# Side-chain swaps in a minibinder against a Mytilus HEPN domain-containing protein

The target was a DZIP3-like HEPN domain-containing protein from Mytilus, and the starting design was an 86-residue helical minibinder. Every structure was predicted, and every effect came from comparing models rather than from measurement.

Target sequence: MEEEPSTSCGKKRSFPKELLDKMDDTDAKLPRIAATPAVLNDNQKRYLVVGICLQSVISPALRKYVVPILTSLYEELTLREKIDTPTFSTHYQPTYTFLNYENINNNKATYGYQKAKYDYTVKSVVDLSKLFLQIHMTHYTGFDETCDLSALLGLIINIVGKFPTTVISYAKNVRGVRNEWAHSDFTKWDAVKYSDSFKLMTDLVKNLCLSSTEESQTLLEIEKWEINGTSSLNDTNEICRLLHVLVKSVKHIANESETEIKESHVISSFFAEVVGYSGKSTHTIK

Starting design: MADRIKKLMERMKFLIKEIDDVEERLKEIMERDVVTDEEVKKLVEMFIKIMKQFKKVFKFFRDDDDDDDDDFEDIFKFFKEFKKDK

Folding the sequences together gives this model.
Amino acid sequence: MEEEPSTSCGKKRSFPKELLDKMDDTDAKLPRIAATPAVLNDNQKRYLVVGICLQSVISPALRKYVVPILTSLYEELTLREKIDTPTFSTHYQPTYTFLNYENINNNKATYGYQKAKYDYTVKSVVDLSKLFLQIHMTHYTGFDETCDLSALLGLIINIVGKFPTTVISYAKNVRGVRNEWAHSDFTKWDAVKYSDSFKLMTDLVKNLCLSSTEESQTLLEIEKWEINGTSSLNDTNEICRLLHVLVKSVKHIANESETEIKESHVISSFFAEVVGYSGKSTHTIK
Amino acid sequence: MADRIKKLMERMKFLIKEIDDVEERLKEIMERDVVTDEEVKKLVEMFIKIMKQFKKVFKFFRDDDDDDDDDFEDIFKFFKEFKKDK
């Protein structure tokens, strides 16, 4: 470890050089980051501020909007469709949407007839929500921070007939912002991209039918991040606080992804056994 | 088959440890009165590198939300990728 001259505090702790080197072994080079006297260039600041706003402001607002609607839907389906107590030969499956029962109760199958063996019991609002999403979005155990922005936006977009068309359209736009953010190409986060992204977040929130107080507070928070966020990132203490928020979110996602990889190992072993035993390939499924 | 998944599991475990180390360093720095610009720059660089590596792992197991409709396709893509590595 090379110690930089840290004359002001004498701290011995710095990132291990081995860690930085290991992270570079398998990658193409990161997008060019401008070397400046400031700690972060403007694009990096915009990237971080957009990420913070998505995680700290948009996700909670969407959770407040979506969860009551899902709760009401679960109560309706429990009463009318008995989704919490299905019979062996029946389960809820609406005509106009395909529900992904693979996402609950550890259901796993390679062929359609194996789906007759699934546990179709929808035990909670959380289980119900997972039926509307792709499997990689369903690692949450409740409607807390583990149910991230991608899942919340997916619920708005995928649940037919429960969300106004305008809300769905704005949710798709913010999903575009989130997807671009996840690509980690800092060079794309110029002033125009930044301003456009904040407009899309604002437009979504204006259409969530939150209480007047909740909407006003959320819009004020969005505005404060847009106007003040990049200048607050000139302060090293504030950079650390905001970076910590993002690191905690990524840590949570990483732990869920590790669980998914372990479960995929089990599925892969089962599928290889079935393919080898039957002589049929996975190509027939496509 | 199993070797590719095992390597990926090891890489994910390594990334989780790296994220834990960054969080612990951030907590320590946030308790201090004085933080050097160089320390913060290195933390940001570490975060960037972790995100890039994490994106590569995510691509293998999670597509971007661009392709958002078919759980069956996601499972099939995973098995397809897994089998190609034999």
């Amino acid at each position: 470890m090379e110690e930089e001259p840290s004359t002001s505090c004498g701290k011995k702790r710095s990132f291990p050089k081995e860690l930085l080197d290991k992270m570079d072994d398998t990658d193409a080079k990161l997008p060019r980051i401008a070397a400046t006297p400031a700690v972060l260039n403007d694009n990096q600041k915009r990237y971080l501020v957009v990420g913070i706003c998505l995680q700290s402001v948009i996700s909670p607002a969407l959770r407040k909007y979506v969860v009551p609607i899902l709760t009401s839907l679960y109560e309706e389906l429990t009463l009318r469709e008995k989704i919490d107590t299905p019979t062996f030969s029946t389960h809820y499956q609406p005509t106009y949407t395909f529900l992904n029962y693979e996402n609950i109760n550890n259901n796993k199958a390679t062929y359609g007839y194996q789906k007759a063996k699934y546990d179709y019991t929808v035990k909670s609002v959380v289980d119900l929500s997972k039926l509307f999403l792709q499997i990689h979005m369903t690692h949450y155990t409740g409607f807390d921070e583990t149910c991230d922005l991608s899942a919340l936006l997916g619920l708005i977009i995928n649940i037919v007939g429960k969300f106004p068309t305008t809300v769905i359209s704005y949710a798709k736009n913010v999903r575009g912002v989130r997807n671009e953010w996840a690509h980690s190409d800092f060079t794309k986060w110029d002033a125009v991209k930044y301003s456009d992204s904040f407009k899309l977040m604002t437009d979504l929130v204006k259409n969530l039918c939150l209480s007047s107080t909740e909407e006003s507070q959320t819009l004020l928070e969005i505005e404060k991040w847009e106007i003040n966020g990049t200048s607050s990132l000139n302060d090293t203490n504030e950079i650390c606080r905001l970076l910590h928020v993002l690191v905690k979110s990524v840590k949570h996602i990483a732990n869920e992804s590790e669980t998914e990889i372990k479960e995929s190992h089990v599925i892969s072993s089962f599928f290889a056994e079935v393919v080898g035993y039957s002589g049929k390939s996975t190509h027939t499924i496509k | 088959m199993a070797d590719r998944i095992k390597k990926l599991m090891e890489r994910m475990k390594f990334l989780i440890k790296e994220i834990d180390d960054v969080e612990e360093r951030l907590k320590e720095i946030m308790e201090r009165d004085v933080v050097t610009d160089e320390e913060v720059k290195k933390l940001v660089e570490m975060f960037i590198k972790i995100m890039k590596q994490f994106k590569k792992v995510f691509k293998f197991f999670r597509d971007d939300d661009d392709d958002d409709d078919d759980d069956f396709e996601d499972i099939f893509k995973f098995f397809k990728e897994f089998k190609k590595d034999k």

The binder's first two helices lay along a target helix running from about Thr236 to His265. Binder Leu26 and Phe47 met its hydrophobic face around Leu243 and Val247, while binder Asp20 and Glu23 formed salt bridges with its Lys251. The second helix also reached the target's Leu40, His183 and Phe186. Each variant was built on the best design so far, called the working design.

## Met51Lys

Binder Met51, in the second helix, rested against the target's Val250. The swap was predicted to leave the binder less able to bind, and was dropped. In a shifted pose, lysine touched the target's Trp181 and Val250 but made no hydrogen bond, so its charge probably went uncompensated in greasy surroundings.

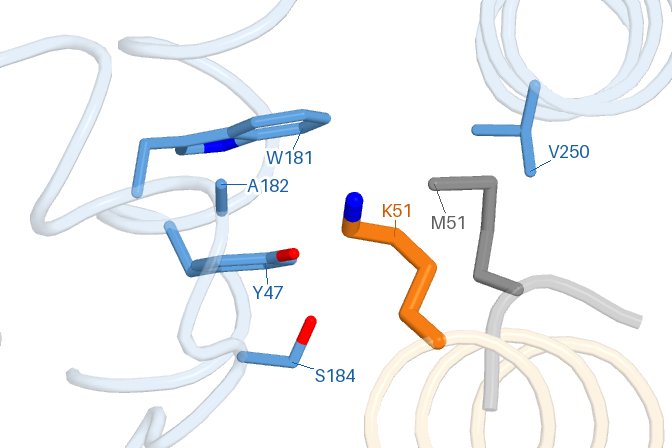
Met51Lys near the target's Trp181 and Val250, with the old side chain gray, the new one orange and target residues blue. These views use one predicted model apiece and draw its polar contacts as dashes; the description keeps to bonds found in a majority of the models.

## Leu15Phe + Lys42Leu + Phe47Leu

Binder Phe47 covered the target's Leu243, Leu246, Val247 and Val250; binder Leu15 and Lys42 had no lasting target contact. This variant's computed binding was far weaker than the working design's. The model could not place it reliably. Shrinking the central ring was a plausible cause, though the three swaps were not separated.

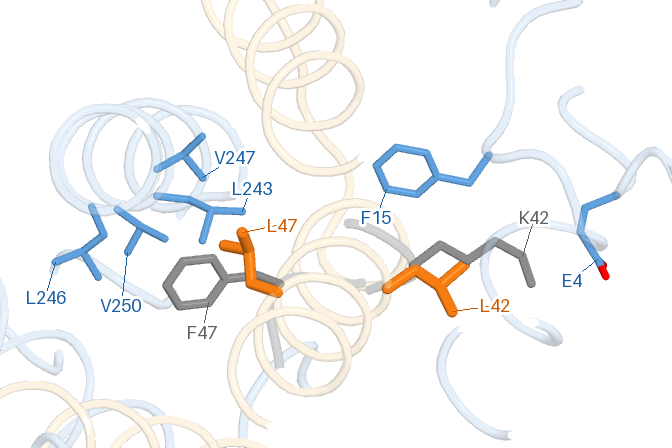
Phe47Leu and Lys42Leu overlaid on the earlier pose, with the target's Leu243, Leu246, Val247 and Val250.

## Lys27Ile + Ile50Arg + Asp68Ser

Binder Lys27 leaned on the target's His244, while binder Ile50 and Asp68 made no regular contact. With these swaps in place, predicted binding fell sharply. No dependable pose emerged. Losing the lysine contact or putting a charge at a hydrophobic position could each have contributed.

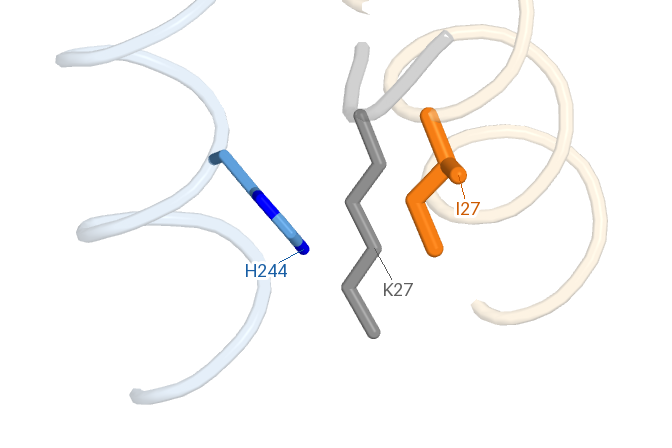
Lys27Ile beside the target's His244.

## Val22Asp + Asp68Val + Phe76Thr

Binder Val22 grazed the target's Val247; binder Asp68 and Phe76 had no consistent target partner. The working design was expected to remain the better binder. The variant's placement was uncertain, perhaps because polar replacements for valine and phenylalanine disturbed the binder's own packing.

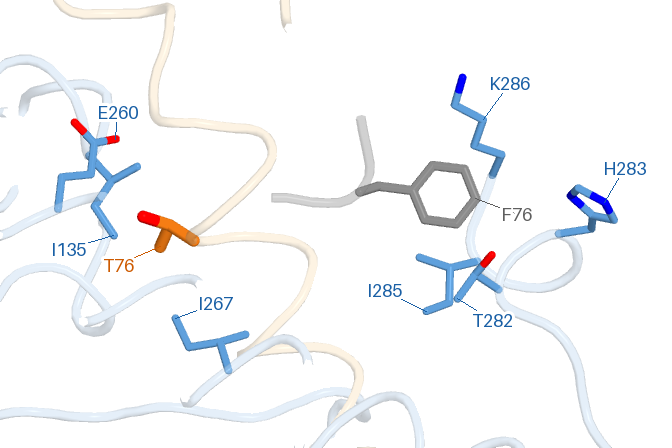
Phe76Thr overlaid on the earlier pose, with target residues including Ile135, Glu260 and Ile267.

## Phe47Trp + Val57Ser + Phe76Met

Binder Phe47 sat on the target's Leu243-to-Val250 patch, binder Val57 brushed the target's Ile261, and binder Phe76 had no stable contact. Modeling suggested that these swaps loosened binding. No trustworthy pose was found. Together with the leucine variant, this hinted that phenylalanine fitted position 47 closely, though both tests included other swaps.

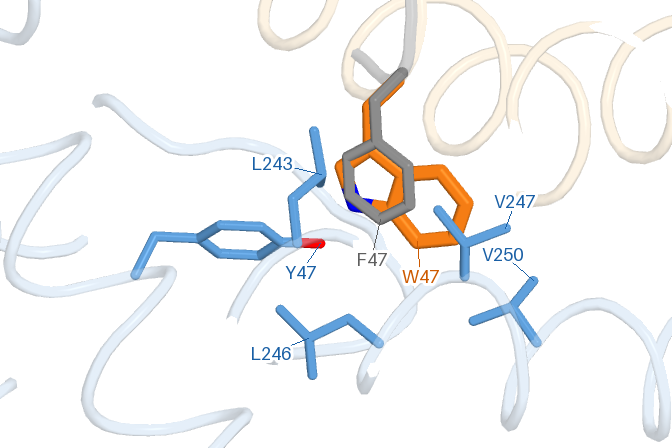
Phe47Trp among the target's Tyr47, Leu243, Leu246, Val247 and Val250.

## Phe79Tyr

Binder Phe79, in the third helix, had no persistent target contact. In predicted binding, tyrosine was neither a gain nor a loss, and it was not kept. The pose moved and the ring met the target's Val266, Ile267 and Phe270, so extra contacts did not necessarily bring a benefit.

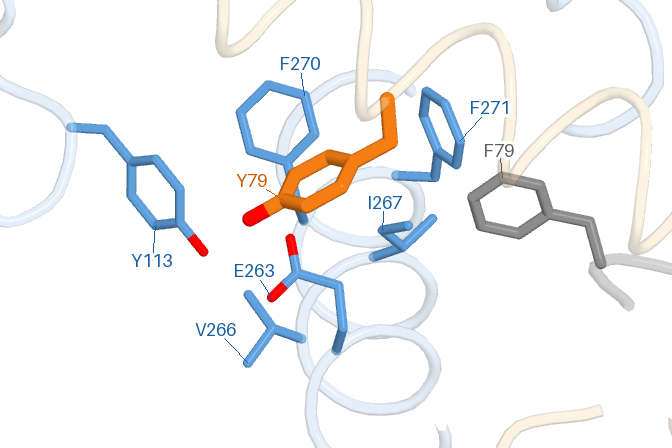
Phe79Tyr near the target's Val266, Ile267 and Phe270, with the old binder overlaid on the new pose.

## Leu26Phe

Binder Leu26, in the first helix, nestled among the target's Cys240, Leu243, His244 and Val247. The variant was predicted to be less able to bind. It could not be positioned with confidence, and the bulkier, rigid ring may have overfilled a site that suited leucine.

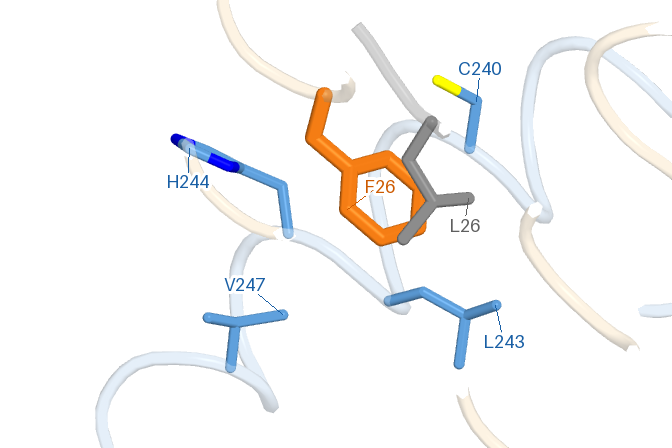
Leu26Phe among the target's Cys240, Leu243, His244 and Val247.

## Asp74Thr

Binder Asp74, in the third helix, did not engage the target. The variant's computed binding was on par with the working design's, which stayed unchanged. Threonine found no partner either. In a shifted pose, binder Glu73 gained a salt bridge to the target's Arg175 while binder Glu23 lost its hydrogen bond to the target's His244, possibly an even trade.

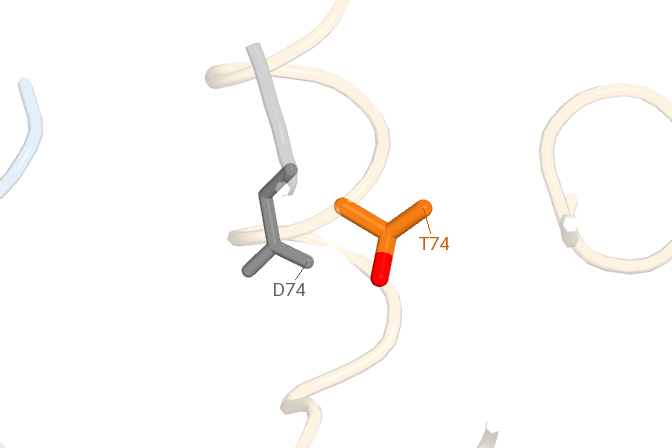
Asp74Thr with the old binder overlaid on the new pose and no target residue close enough to draw.

## Ile48Phe + Lys55Ser + Phe79Tyr

Binder Ile48 touched only the target's Phe186. Binder Lys55 lay against the target's His183 and hydrogen-bonded to its backbone, and binder Phe79 had no steady partner. With all three swaps in place, predicted binding rose, and this became the working design.

The pose adjusted, and Phe48 reached the target's Leu40, Gln44, Tyr47, Leu48 and Phe186. Ser55 kept the backbone hydrogen bond, and Tyr79 met the target's Tyr113 and Phe270. Better filling of a largely hydrophobic pocket by Phe48 was an attractive explanation, since Phe79Tyr alone had been neutral, but this variant could not apportion the credit.

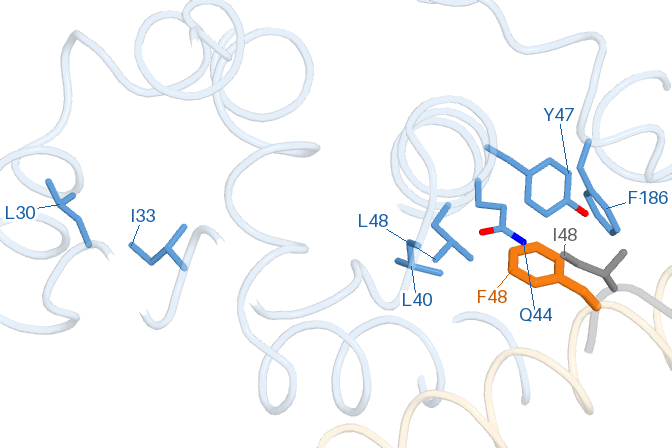
Ile48Phe among the target's Leu40, Gln44, Tyr47, Leu48 and Phe186.

## Phe58Tyr

Binder Phe58, in the second helix, rested on the target's Ile253. The variant was expected to outperform the working design, and it took over that role. In a shifted pose, tyrosine contacted the target's Ala182, His183 and Ser257, while binder Ser55 gained the target's Ser184 and Asp185. A hydroxyl-bearing ring probably suited this more polar border, although it showed no hydrogen bond.

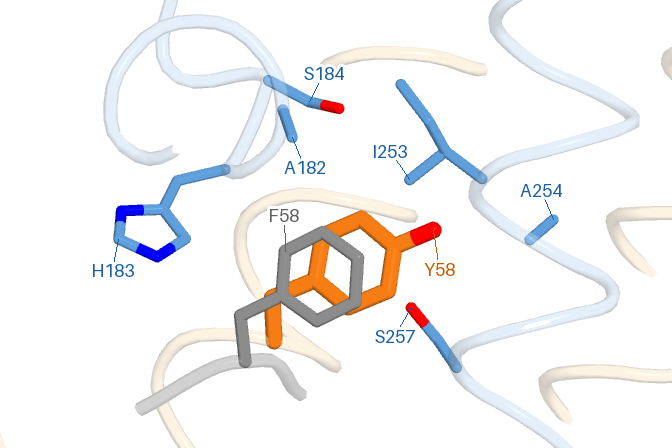
Phe58Tyr near the target's Ala182, His183, Ile253 and Ser257.

## Phe48Asp + Phe54Leu + Glu73Ala

Binder Phe48 now contacted the target's Leu40, Gln44, Leu48 and Phe186, binder Phe54 covered the target's Val250 and Ala254, and binder Glu73 had no lasting contact. The modeled complex suggested looser binding. Of those target partners, Asp48 retained only Phe186 and Leu54 only Ala254. Lost packing at either position, or the new charge by the pocket, could have been responsible.

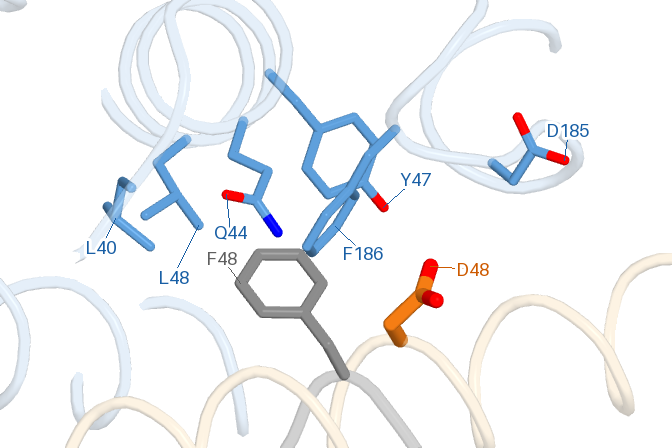
Phe48Asp with the target's Leu40, Gln44, Leu48 and Phe186.

## Asp85Gly

Binder Asp85, next to the C-terminus, made no regular target contact. For computed binding, the swap was neither a step forward nor a step back, and it was set aside. The pose moved, but glycine also lacked a partner, consistent with a position outside the interface.

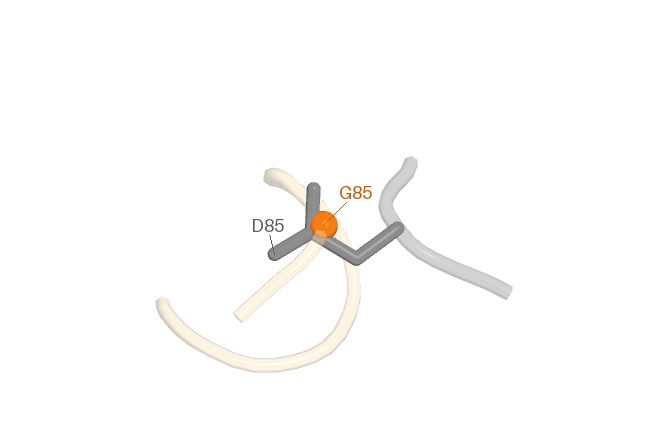
Asp85Gly with the old binder overlaid on the new pose and no target residue within drawing range.

## Phe54Tyr

Binder Phe54 lay over the target's Val250 and Ala254. Tyrosine was predicted to leave the binder less able to bind. It hydrogen-bonded to the target's Ser257 and touched its Ile253 and Ala254, but the pose shifted and the Val250 contact disappeared, as it had with leucine. The new bond apparently did not repay the disturbed packing.

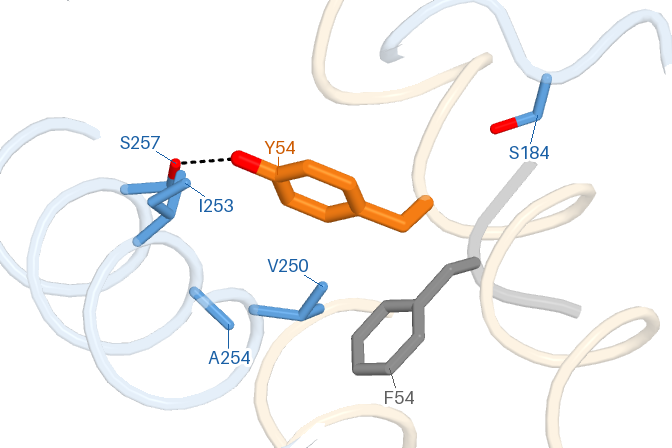
Phe54Tyr near the target's Val250, Ile253, Ala254 and Ser257.

## Lys17Ala + Phe61Tyr + Glu81Arg

Binder Phe61, late in the second helix, met the target's Glu260, Ile261 and Ser264; binder Lys17 and Glu81 had no consistent partners. Predicted binding matched that of the working design, which was retained. Tyr61 kept the target's Ile261 and Ser264, and the other two positions still made no contact. This partly polar edge seemed to accept either ring.

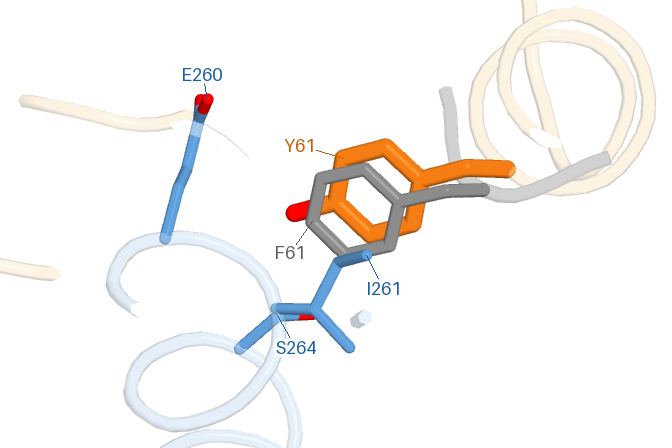
Phe61Tyr beside the target's Glu260, Ile261 and Ser264.

## Met51Lys + Phe61Tyr + Glu81Arg

Binder Met51 now touched the target's Tyr47, Ser184, Phe186 and Val250. Binder Phe61 lay by the target's Ile261, and binder Glu81 had no partner. With these swaps, computed binding stayed level, and none was adopted.

Tyr61 kept the old ring's contacts, and Arg81 reached the target's Phe98. Lys51 hydrogen-bonded to the backbone of the target's Trp181, Ala182 and Ser184. Those bonds may have offset the cost of its charge this time, though the accompanying swaps and changed background prevented a clean comparison with Met51Lys alone.

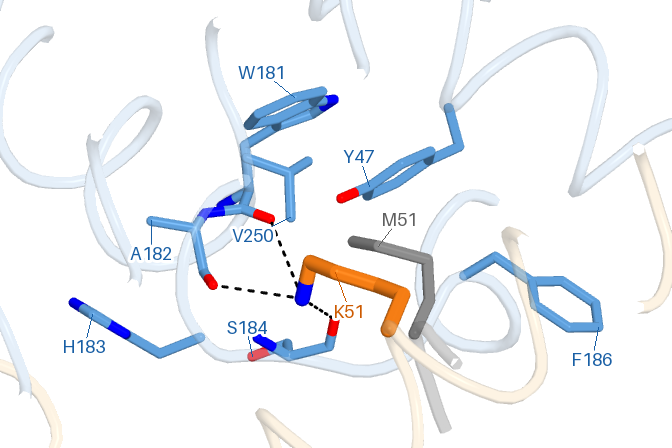
Met51Lys with the target's Tyr47, Trp181, Ala182, Ser184 and Val250.

## Phe48Leu

Binder Phe48 occupied the pocket lined by the target's Leu40, Gln44, Leu48 and Phe186. The working design was expected to be by far the better binder. Leucine reached only Phe186, as isoleucine and aspartate had, and the pose shifted. This single swap suggested that hydrophobicity alone was insufficient and that the pocket needed the ring's size and shape.

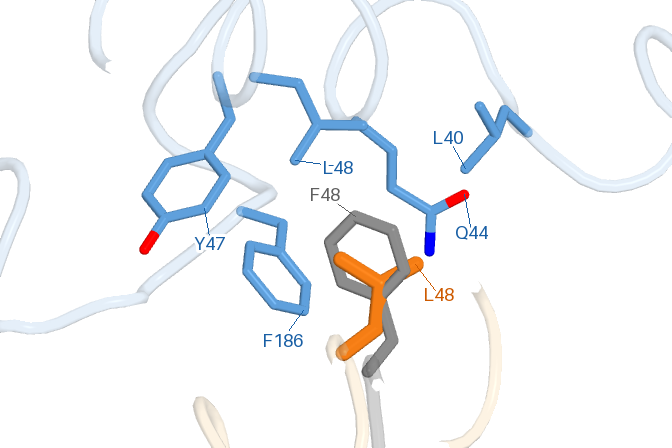
Phe48Leu among the target's Leu40, Gln44, Tyr47, Leu48 and Phe186.

## Phe78Ala

Binder Phe78, in the third helix, had no stable target contact in the working design. Modeling suggested that the swap did not change binding, and it was not kept. Alanine only skimmed the target's Phe270, so the ring had probably contributed little to the interface.

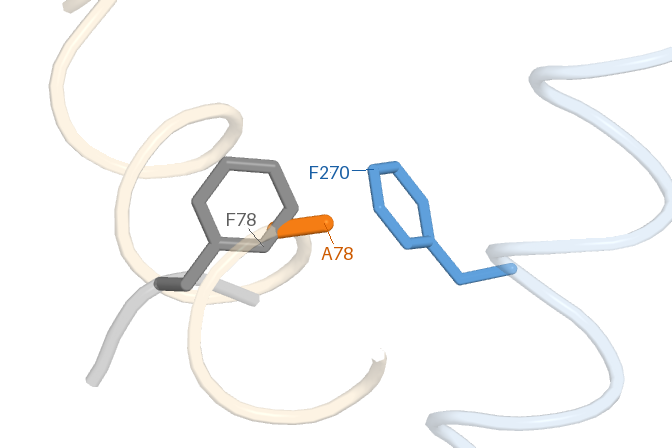
Phe78Ala near the target's Phe270.

## The final design

The best design carried Ile48Phe + Lys55Ser + Phe58Tyr + Phe79Tyr. It was predicted to bind far better than the start, with a confidently modeled interface.

Final sequence: MADRIKKLMERMKFLIKEIDDVEERLKEIMERDVVTDEEVKKLVEMFFKIMKQFSKVYKFFRDDDDDDDDDFEDIFKFYKEFKKDK

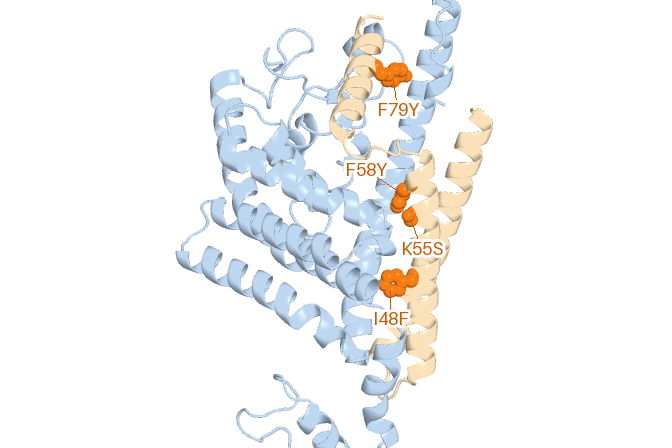
The final complex, with the target pale blue, the binder pale orange and side chains that differ from the start as orange spheres.

## What this target wants

The predictions favored closely fitted hydrophobic side chains along the target's Cys240-to-Ala254 stretch: leucine at binder position 26, phenylalanine at 54 and, less certainly, phenylalanine at 47. They strongly favored phenylalanine at binder position 48, facing the target's Leu40, Leu48 and Phe186, and preferred tyrosine at 58, beside the target's His183 and Ser257.

Methionine was the safer choice at binder position 51, and position 61 appeared to accept phenylalanine or tyrosine. Binder Ser55 and the salt bridges from binder Asp20 and Glu23 to the target's Lys251 were present in the best model, but were never tested alone.

The predictions argued against smaller side chains at binder position 48, extra bulk at 26, a hydroxyl at 54 and charges without partners in the hydrophobic contact area. Single swaps in the third helix offered no predicted gain.